The binder covers a mixed surface on a bacterial FkbM methyltransferase domain-containing protein: an exposed strand edge, the largely hydrophobic face of a neighbouring helix, and the loops around them. It is a 75-residue minibinder that pairs its fourth strand with that edge and rests side chains from its sheet against the helix. All structures and binding outcomes here come from computation, and none has been measured.

Target sequence: MDIEGAELSALKGAAQTIATHAPKLAICMYHKKQDFITIPQFILSLNPKYKLYLRNRNPLAEDTILLAKL

Starting binder, the first lead: EIRKEVIIDGILFIFDIDTRNEVIIAYIEDSDGEAVLVMLLAADEIFFNNEVPISKSQRIKAERIIKLYGKKYLN

This is the structural model for those sequences.
């Protein structure tokens, strides 16, 4: 099954920039259930020093935004 | 849908359980009031944030709790 969401694809396309410059990231997590696991894993694979935070904490997870910064 | 609050070794852990999307998000608040991700349970997998300021004991206890909530609410 092809499970690529727009968010993960965009991160993969920016992988060199993220690994090199460690920009602040804000990623919508609610489009695919697997994104809750794969997106933070991918971000940390590029730079394990990223700190991960949540914005718009909604129990339904529909408005969950993952924030990553050093 | 479901929010569980658990004090583990003096720190309040929040577990937001979304039964529709089958995900559990565990987090704490830091001294600035920011929600710091602790761990995620989704698709029968757990992601751990290793950069969260909690003890090993707290991580082990929280992991047991998120697995129990997963079995209780997501299965």
């Amino acid at each position: 099954m092809d499970i690529e969401g727009a968010e993960l694809s965009a991160l993969k396309g920016a992988a060199q920039t993220i690994a090199t410059h460690a920009p602040k990231l804000a990623i919508c997590m609610y489009h695919k259930k697997q994104d809750f696991i794969t997106i933070p894993q991918f971000i940390l694979s590029l730079n394990p020093k990223y700190k991960l935070y949540l914005r718009n904490r909604n129990p339904l997870a529909e408005d969950t935004i993952l924030l990553a910064k050093l | 849908e479901i929010r569980k609050e658990v004090i583990i070794d003096g720190i309040l852990f929040i577990f937001d359980i979304d039964t529709r999307n089958e995900v559990i998000i565990a987090y704490i608040e830091d001294s600035d009031g920011e929600a710091v991700l602790v761990m995620l349970l989704a698709a029968d997998e757990i992601f751990f944030n290793n950069e969260v300021p909690i003890s090993k004991s707290q991580r082990i206890k929280a992991e047991r709790i998120i697995k129990l909530y997963g079995k209780k609410y997501l299965n």

## Design 1: E22K

With E22K, predicted affinity is lower than for the starting design. Glu22, on the binder's third strand, forms a salt bridge with Lys33 of the target helix. Lysine would put like charges together, which probably explains the loss, although the variant cannot be placed reliably on the target.

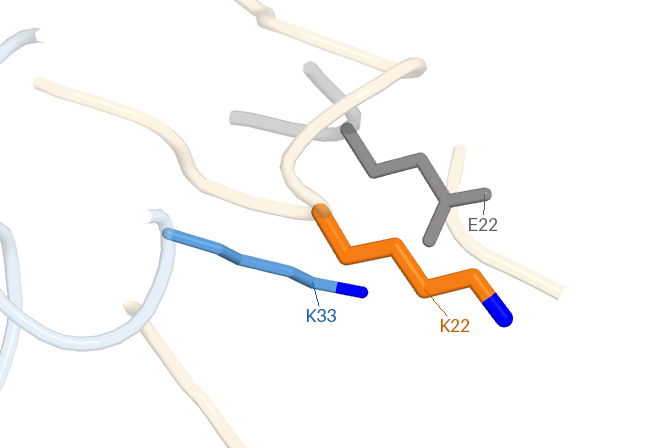
E22K beside target Lys33, with the old side chain in gray, the new one in orange and target residues in blue. Here and below, any dashes link polar atoms that lie close in one sampled model; the text counts only contacts that most of the models share.

## Design 2: E1D

E1D leaves predicted affinity about the same. The binder's terminal Glu1 lies against target Leu60, and the shorter aspartate touches both Pro59 and Leu60 in that loop. The charge is conserved, the added contact brings no evident benefit, and the starting design remains the current lead.

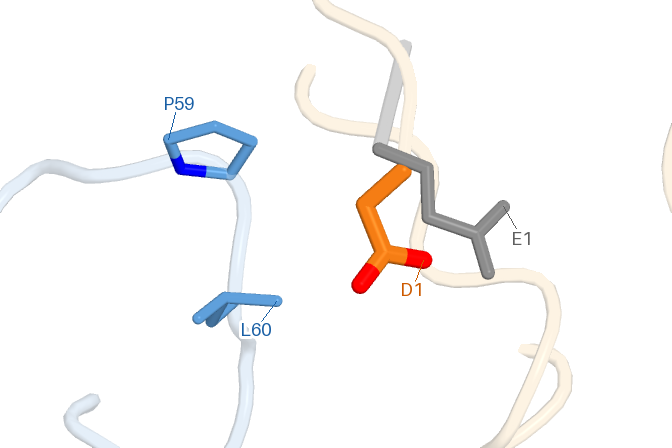
E1D with target Pro59 and Leu60.

## Design 3: E22P/L40P

The pair E22P/L40P is predicted to destabilize the complex severely. In the lead, binder Glu22 pairs with target Lys33, while Leu40, on the fourth strand, only grazes target Phe36, Ile37 and Pro40. No dependable binding geometry emerges for the variant. The salt bridge cannot form, and proline, lacking an amide hydrogen, may disrupt either strand, so the damage cannot be assigned to one change.

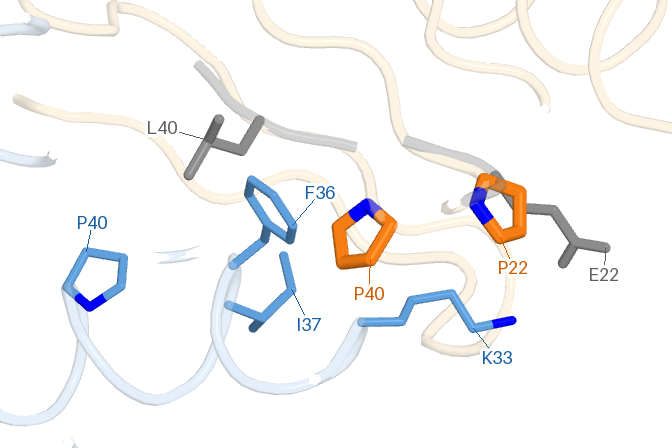
E22P/L40P laid onto the earlier design's pose, with target Lys33, Phe36, Ile37 and Pro40.

## Design 4: E22F

Predicted affinity decreases sharply with E22F. Phenylalanine has no charge to offer target Lys33, and the binder's placement is again uncertain. Every replacement of binder Glu22 has fared poorly, which suggests that the carboxylate itself matters, beyond simply avoiding repulsion.

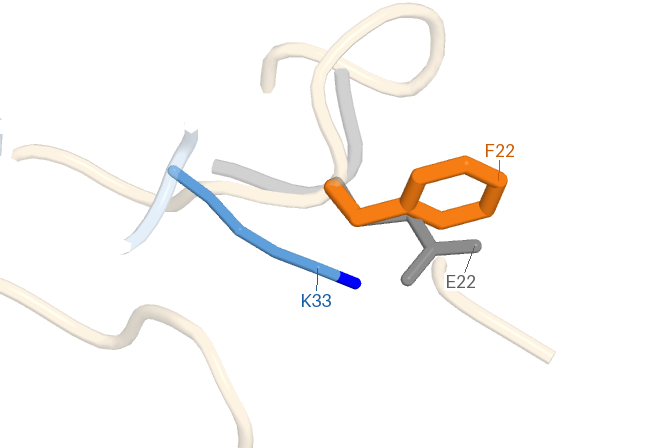
E22F next to target Lys33.

## Design 5: L40A

The modelled interface improves with L40A, and this becomes the current lead. Where binder Leu40 merely brushed the helix, alanine sits against target Phe36. Binder Glu34 also gains a salt bridge to target Arg55, and binder Phe47 reaches target Ile37. Meanwhile, binder Glu1, Asp16 and Asp18 lose their packing against target Leu60, Pro59 and Ala61, respectively. The smaller side chain may let the sheet settle more snugly on the helix.

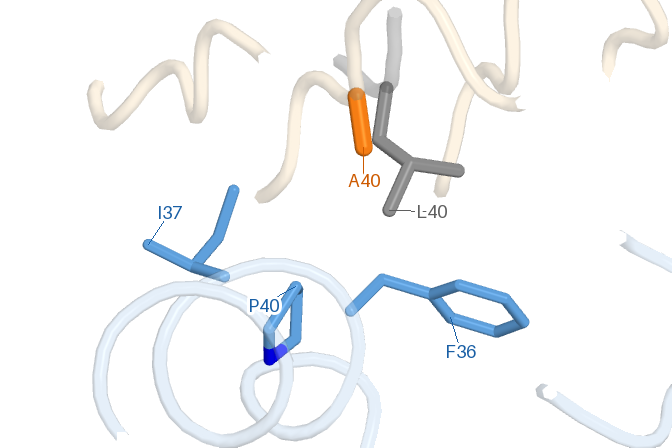
L40A with target Phe36, Ile37 and Pro40.

## Design 6: A42W/E51F

Adding A42W/E51F to the new lead lowers predicted affinity. Binder Ala42, on the fourth strand, touches target Ile37, and tryptophan extends to target Lys33 and Gln34 as well. In a binder loop, Glu51 skims target Pro48 and Tyr50, whereas phenylalanine rests on Pro48. The bulky rings may fit poorly among the polar groups here, but either could be responsible, and neither is kept.

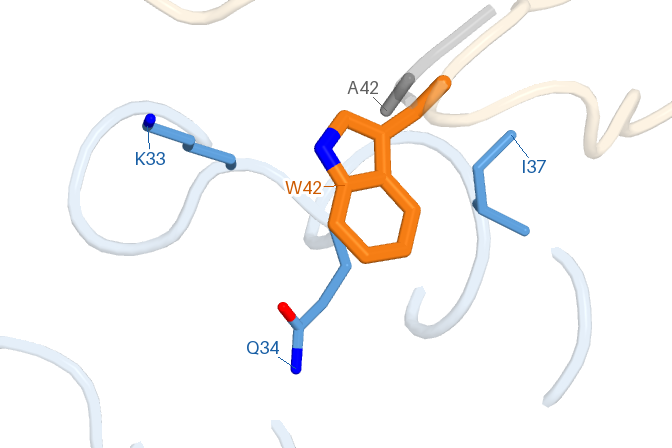
A42W with target Lys33, Gln34 and Ile37.

## Design 7: I25A

With I25A, the modelled interface deteriorates. Ile25, on the binder's third strand, contacts target Phe36. Alanine retains that contact, and binder Val23 picks up target Lys33, so no lost partner explains the result. A lone methyl group probably buries less hydrophobic surface and supports the strand less well.

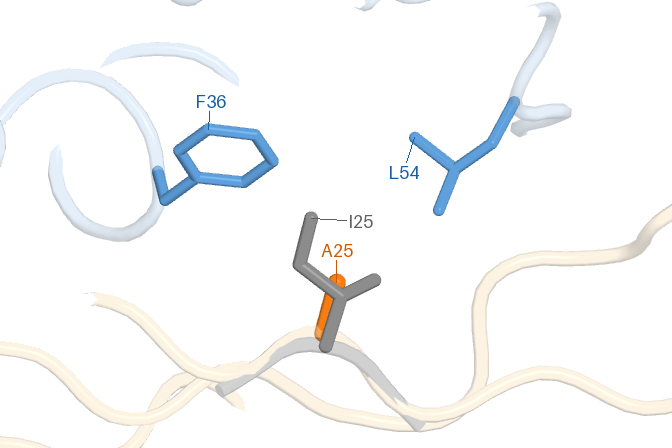
I25A with target Phe36 and Leu54.

## Design 8: E1P/E51N

E1P/E51N is predicted to stabilize the complex, and both changes join L40A in the current lead. Binder Glu1 had no persistent partner, whereas proline lies against target Pro59 and Leu60. Binder Asn51 hydrogen-bonds to the backbone of target Pro48 and Tyr50, which glutamate hardly reached. A short neutral amide suits exposed backbone, and a proline ring suits a nonpolar patch, so either or both may contribute.

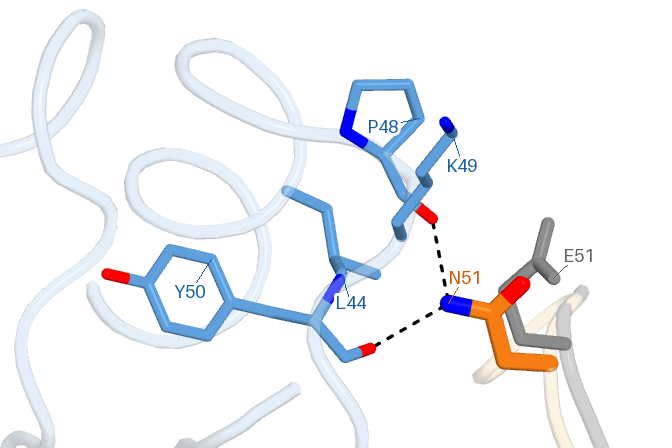
E51N with target Leu44, Pro48, Lys49 and Tyr50.

## Design 9: I25V

Predicted affinity is essentially unchanged by I25V, so the lead keeps isoleucine. Valine holds the contact with target Phe36 and adds target Leu54, while binder Pro1 loses target Leu60. Set beside the alanine result, this suggests that a branched hydrophobic side chain is sufficient at binder position 25.

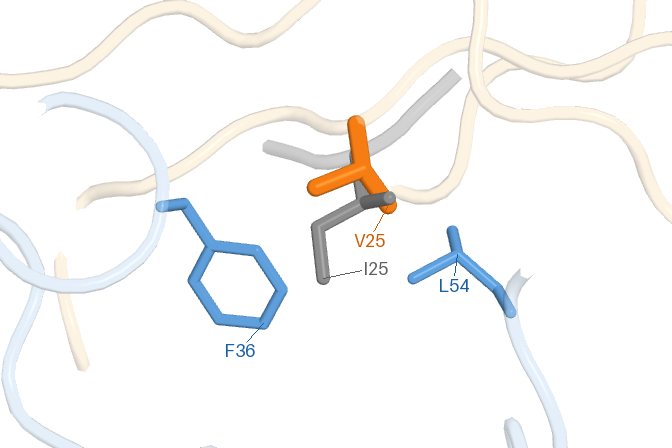
I25V with target Phe36 and Leu54.

## Design 10: I25V/E45I

The combination I25V/E45I also leaves predicted affinity level, and is not adopted. Valine meets target Phe36 as isoleucine did. On the binder's fifth strand, position 45 touches target Ile37 whether it is glutamate or isoleucine. Glutamate's methylene groups may already supply what that contact needs.

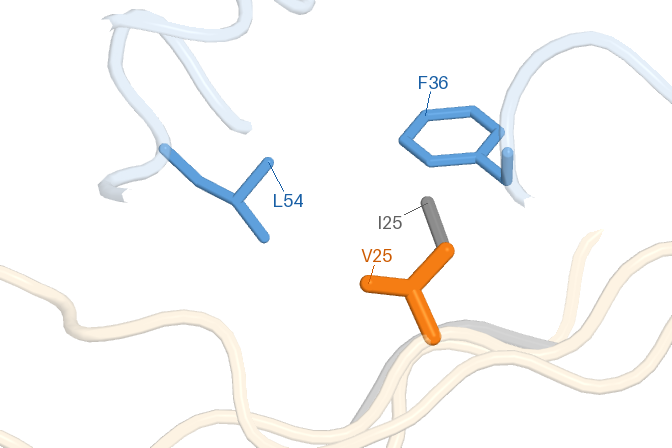
I25V, from the I25V/E45I design, with target Phe36 and Leu54.

## Design 11: F47N

F47N makes predicted affinity far lower. From the fifth strand, binder Phe47 spans target Ile37, Pro40, Gln41 and Leu44 on the helix and Leu52 on the strand. Asparagine keeps only Ile37 and Pro40. Binder Asn49 gains target Leu52, but binder Arg20 loses its salt bridge to target Glu62, and binder Ala35 its packing against target Leu54. The ring apparently fills a hydrophobic groove that a small polar amide cannot.

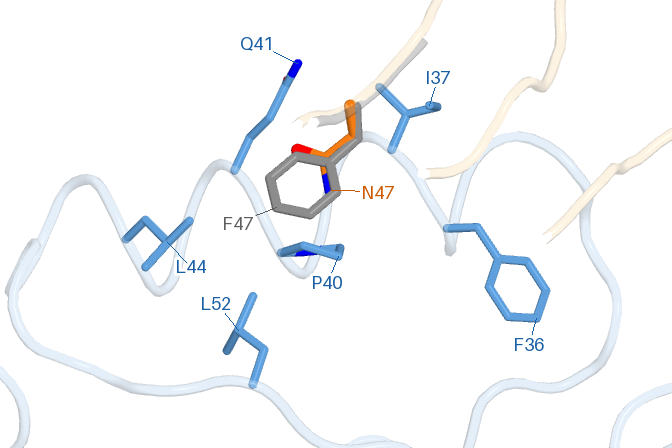
F47N with target Phe36, Ile37, Pro40, Gln41, Leu44 and Leu52.

## Design 12: L37I

L37I is predicted to destabilize the complex. Binder Leu37, on the pairing strand, shares backbone hydrogen bonding with target Leu52 and nestles against Leu52 and Leu54. Isoleucine preserves all this and adds target Tyr53, while binder Val23 and Ile25 gain target Lys33 and Leu54, respectively. However, the salt bridge from binder Glu34 to target Arg55 disappears. Branching nearer the backbone may shift the paired strands unfavourably.

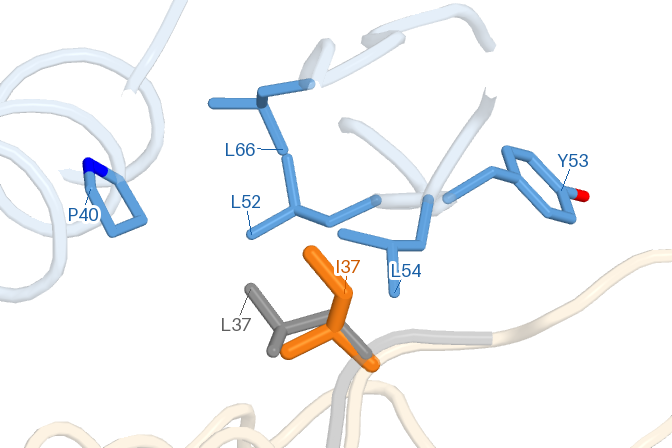
L37I with target Pro40, Leu52, Tyr53, Leu54 and Leu66.

## Design 13: N50P

Predicted affinity increases with N50P, which is carried into the current lead. Asn50, in a binder loop, had no lasting contact with the target. Proline leans on target Leu44, and neighbouring binder Asn49 regains target Leu52. The ring offers nonpolar surface to the helix and may also stiffen the loop in a useful shape.

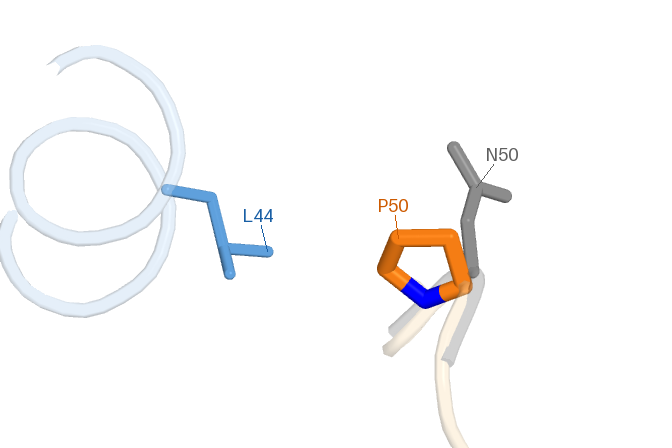
N50P beside target Leu44.

## Design 14: L41P

The modelled interface deteriorates greatly with L41P. Leucine and proline alike make only glancing contact with target Ile37, so the contacts do not explain it. Position 41 lies in the binder's pairing strand, where proline probably disturbs backbone geometry and hydrogen bonding within the sheet.

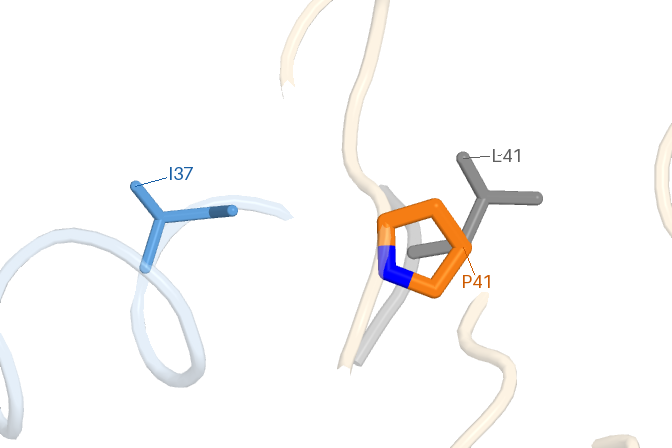
L41P near target Ile37.

## Design 15: E29Y

E29Y makes no appreciable difference to predicted affinity and is not retained. Neither glutamate nor tyrosine at this site on the binder's third strand engages the target consistently, which probably accounts for the tolerance.

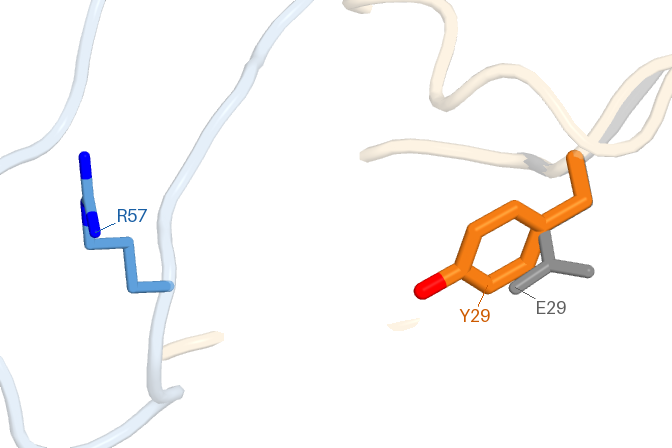
E29Y with target Arg57.

## Design 16: A35V

With A35V, predicted affinity holds steady and the lead stands. Binder Ala35, on the fourth strand, pairs its backbone with target Leu54 and rests against that residue. Valine does the same, suggesting that the backbone does most of the work here.

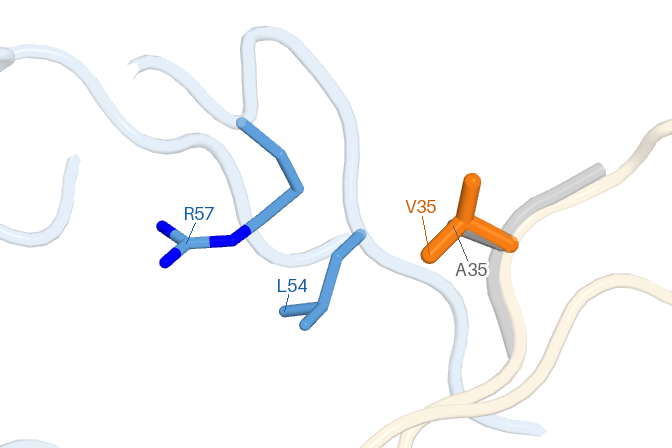
A35V with target Leu54 and Arg57.

## What the target wants

The best design overall is design 13, carrying E1P/L40A/N50P/E51N. Its predicted affinity is far higher than that of the start, and its interface is modelled with confidence.

Final sequence: PIRKEVIIDGILFIFDIDTRNEVIIAYIEDSDGEAVLVMALAADEIFFNPNVPISKSQRIKAERIIKLYGKKYLN

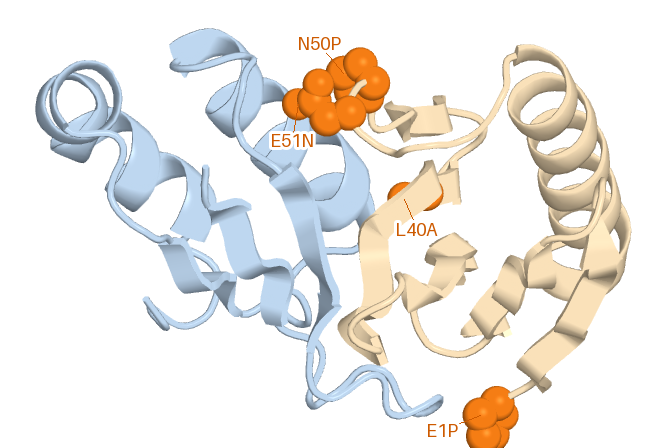
The whole final complex, with the target in pale blue, the binder in pale orange and side chains that differ from the start as orange spheres.

The predictions favor a binder strand that pairs through positions 35 and 37 with target Leu54 and Leu52, with alanine or valine at 35 and leucine preferred over isoleucine at 37. Against the helix, they favor a large hydrophobic ring at binder position 47, isoleucine or valine at 25, and a small residue at 40 facing target Phe36.

Around this core, the best model has binder Glu22, Glu34 and Arg20 forming salt bridges with target Lys33, Arg55 and Glu62, though only Glu22 is tested directly. Binder Pro50 is favored beside target Leu44, and binder Pro1 and Asn51 are favored as a pair at the target's loops.

The predictions argue against removing the acid at binder position 22, shrinking 25 to alanine, making 47 small and polar, placing bulky aromatics at 42 and 51 together, and putting proline in the interface strands.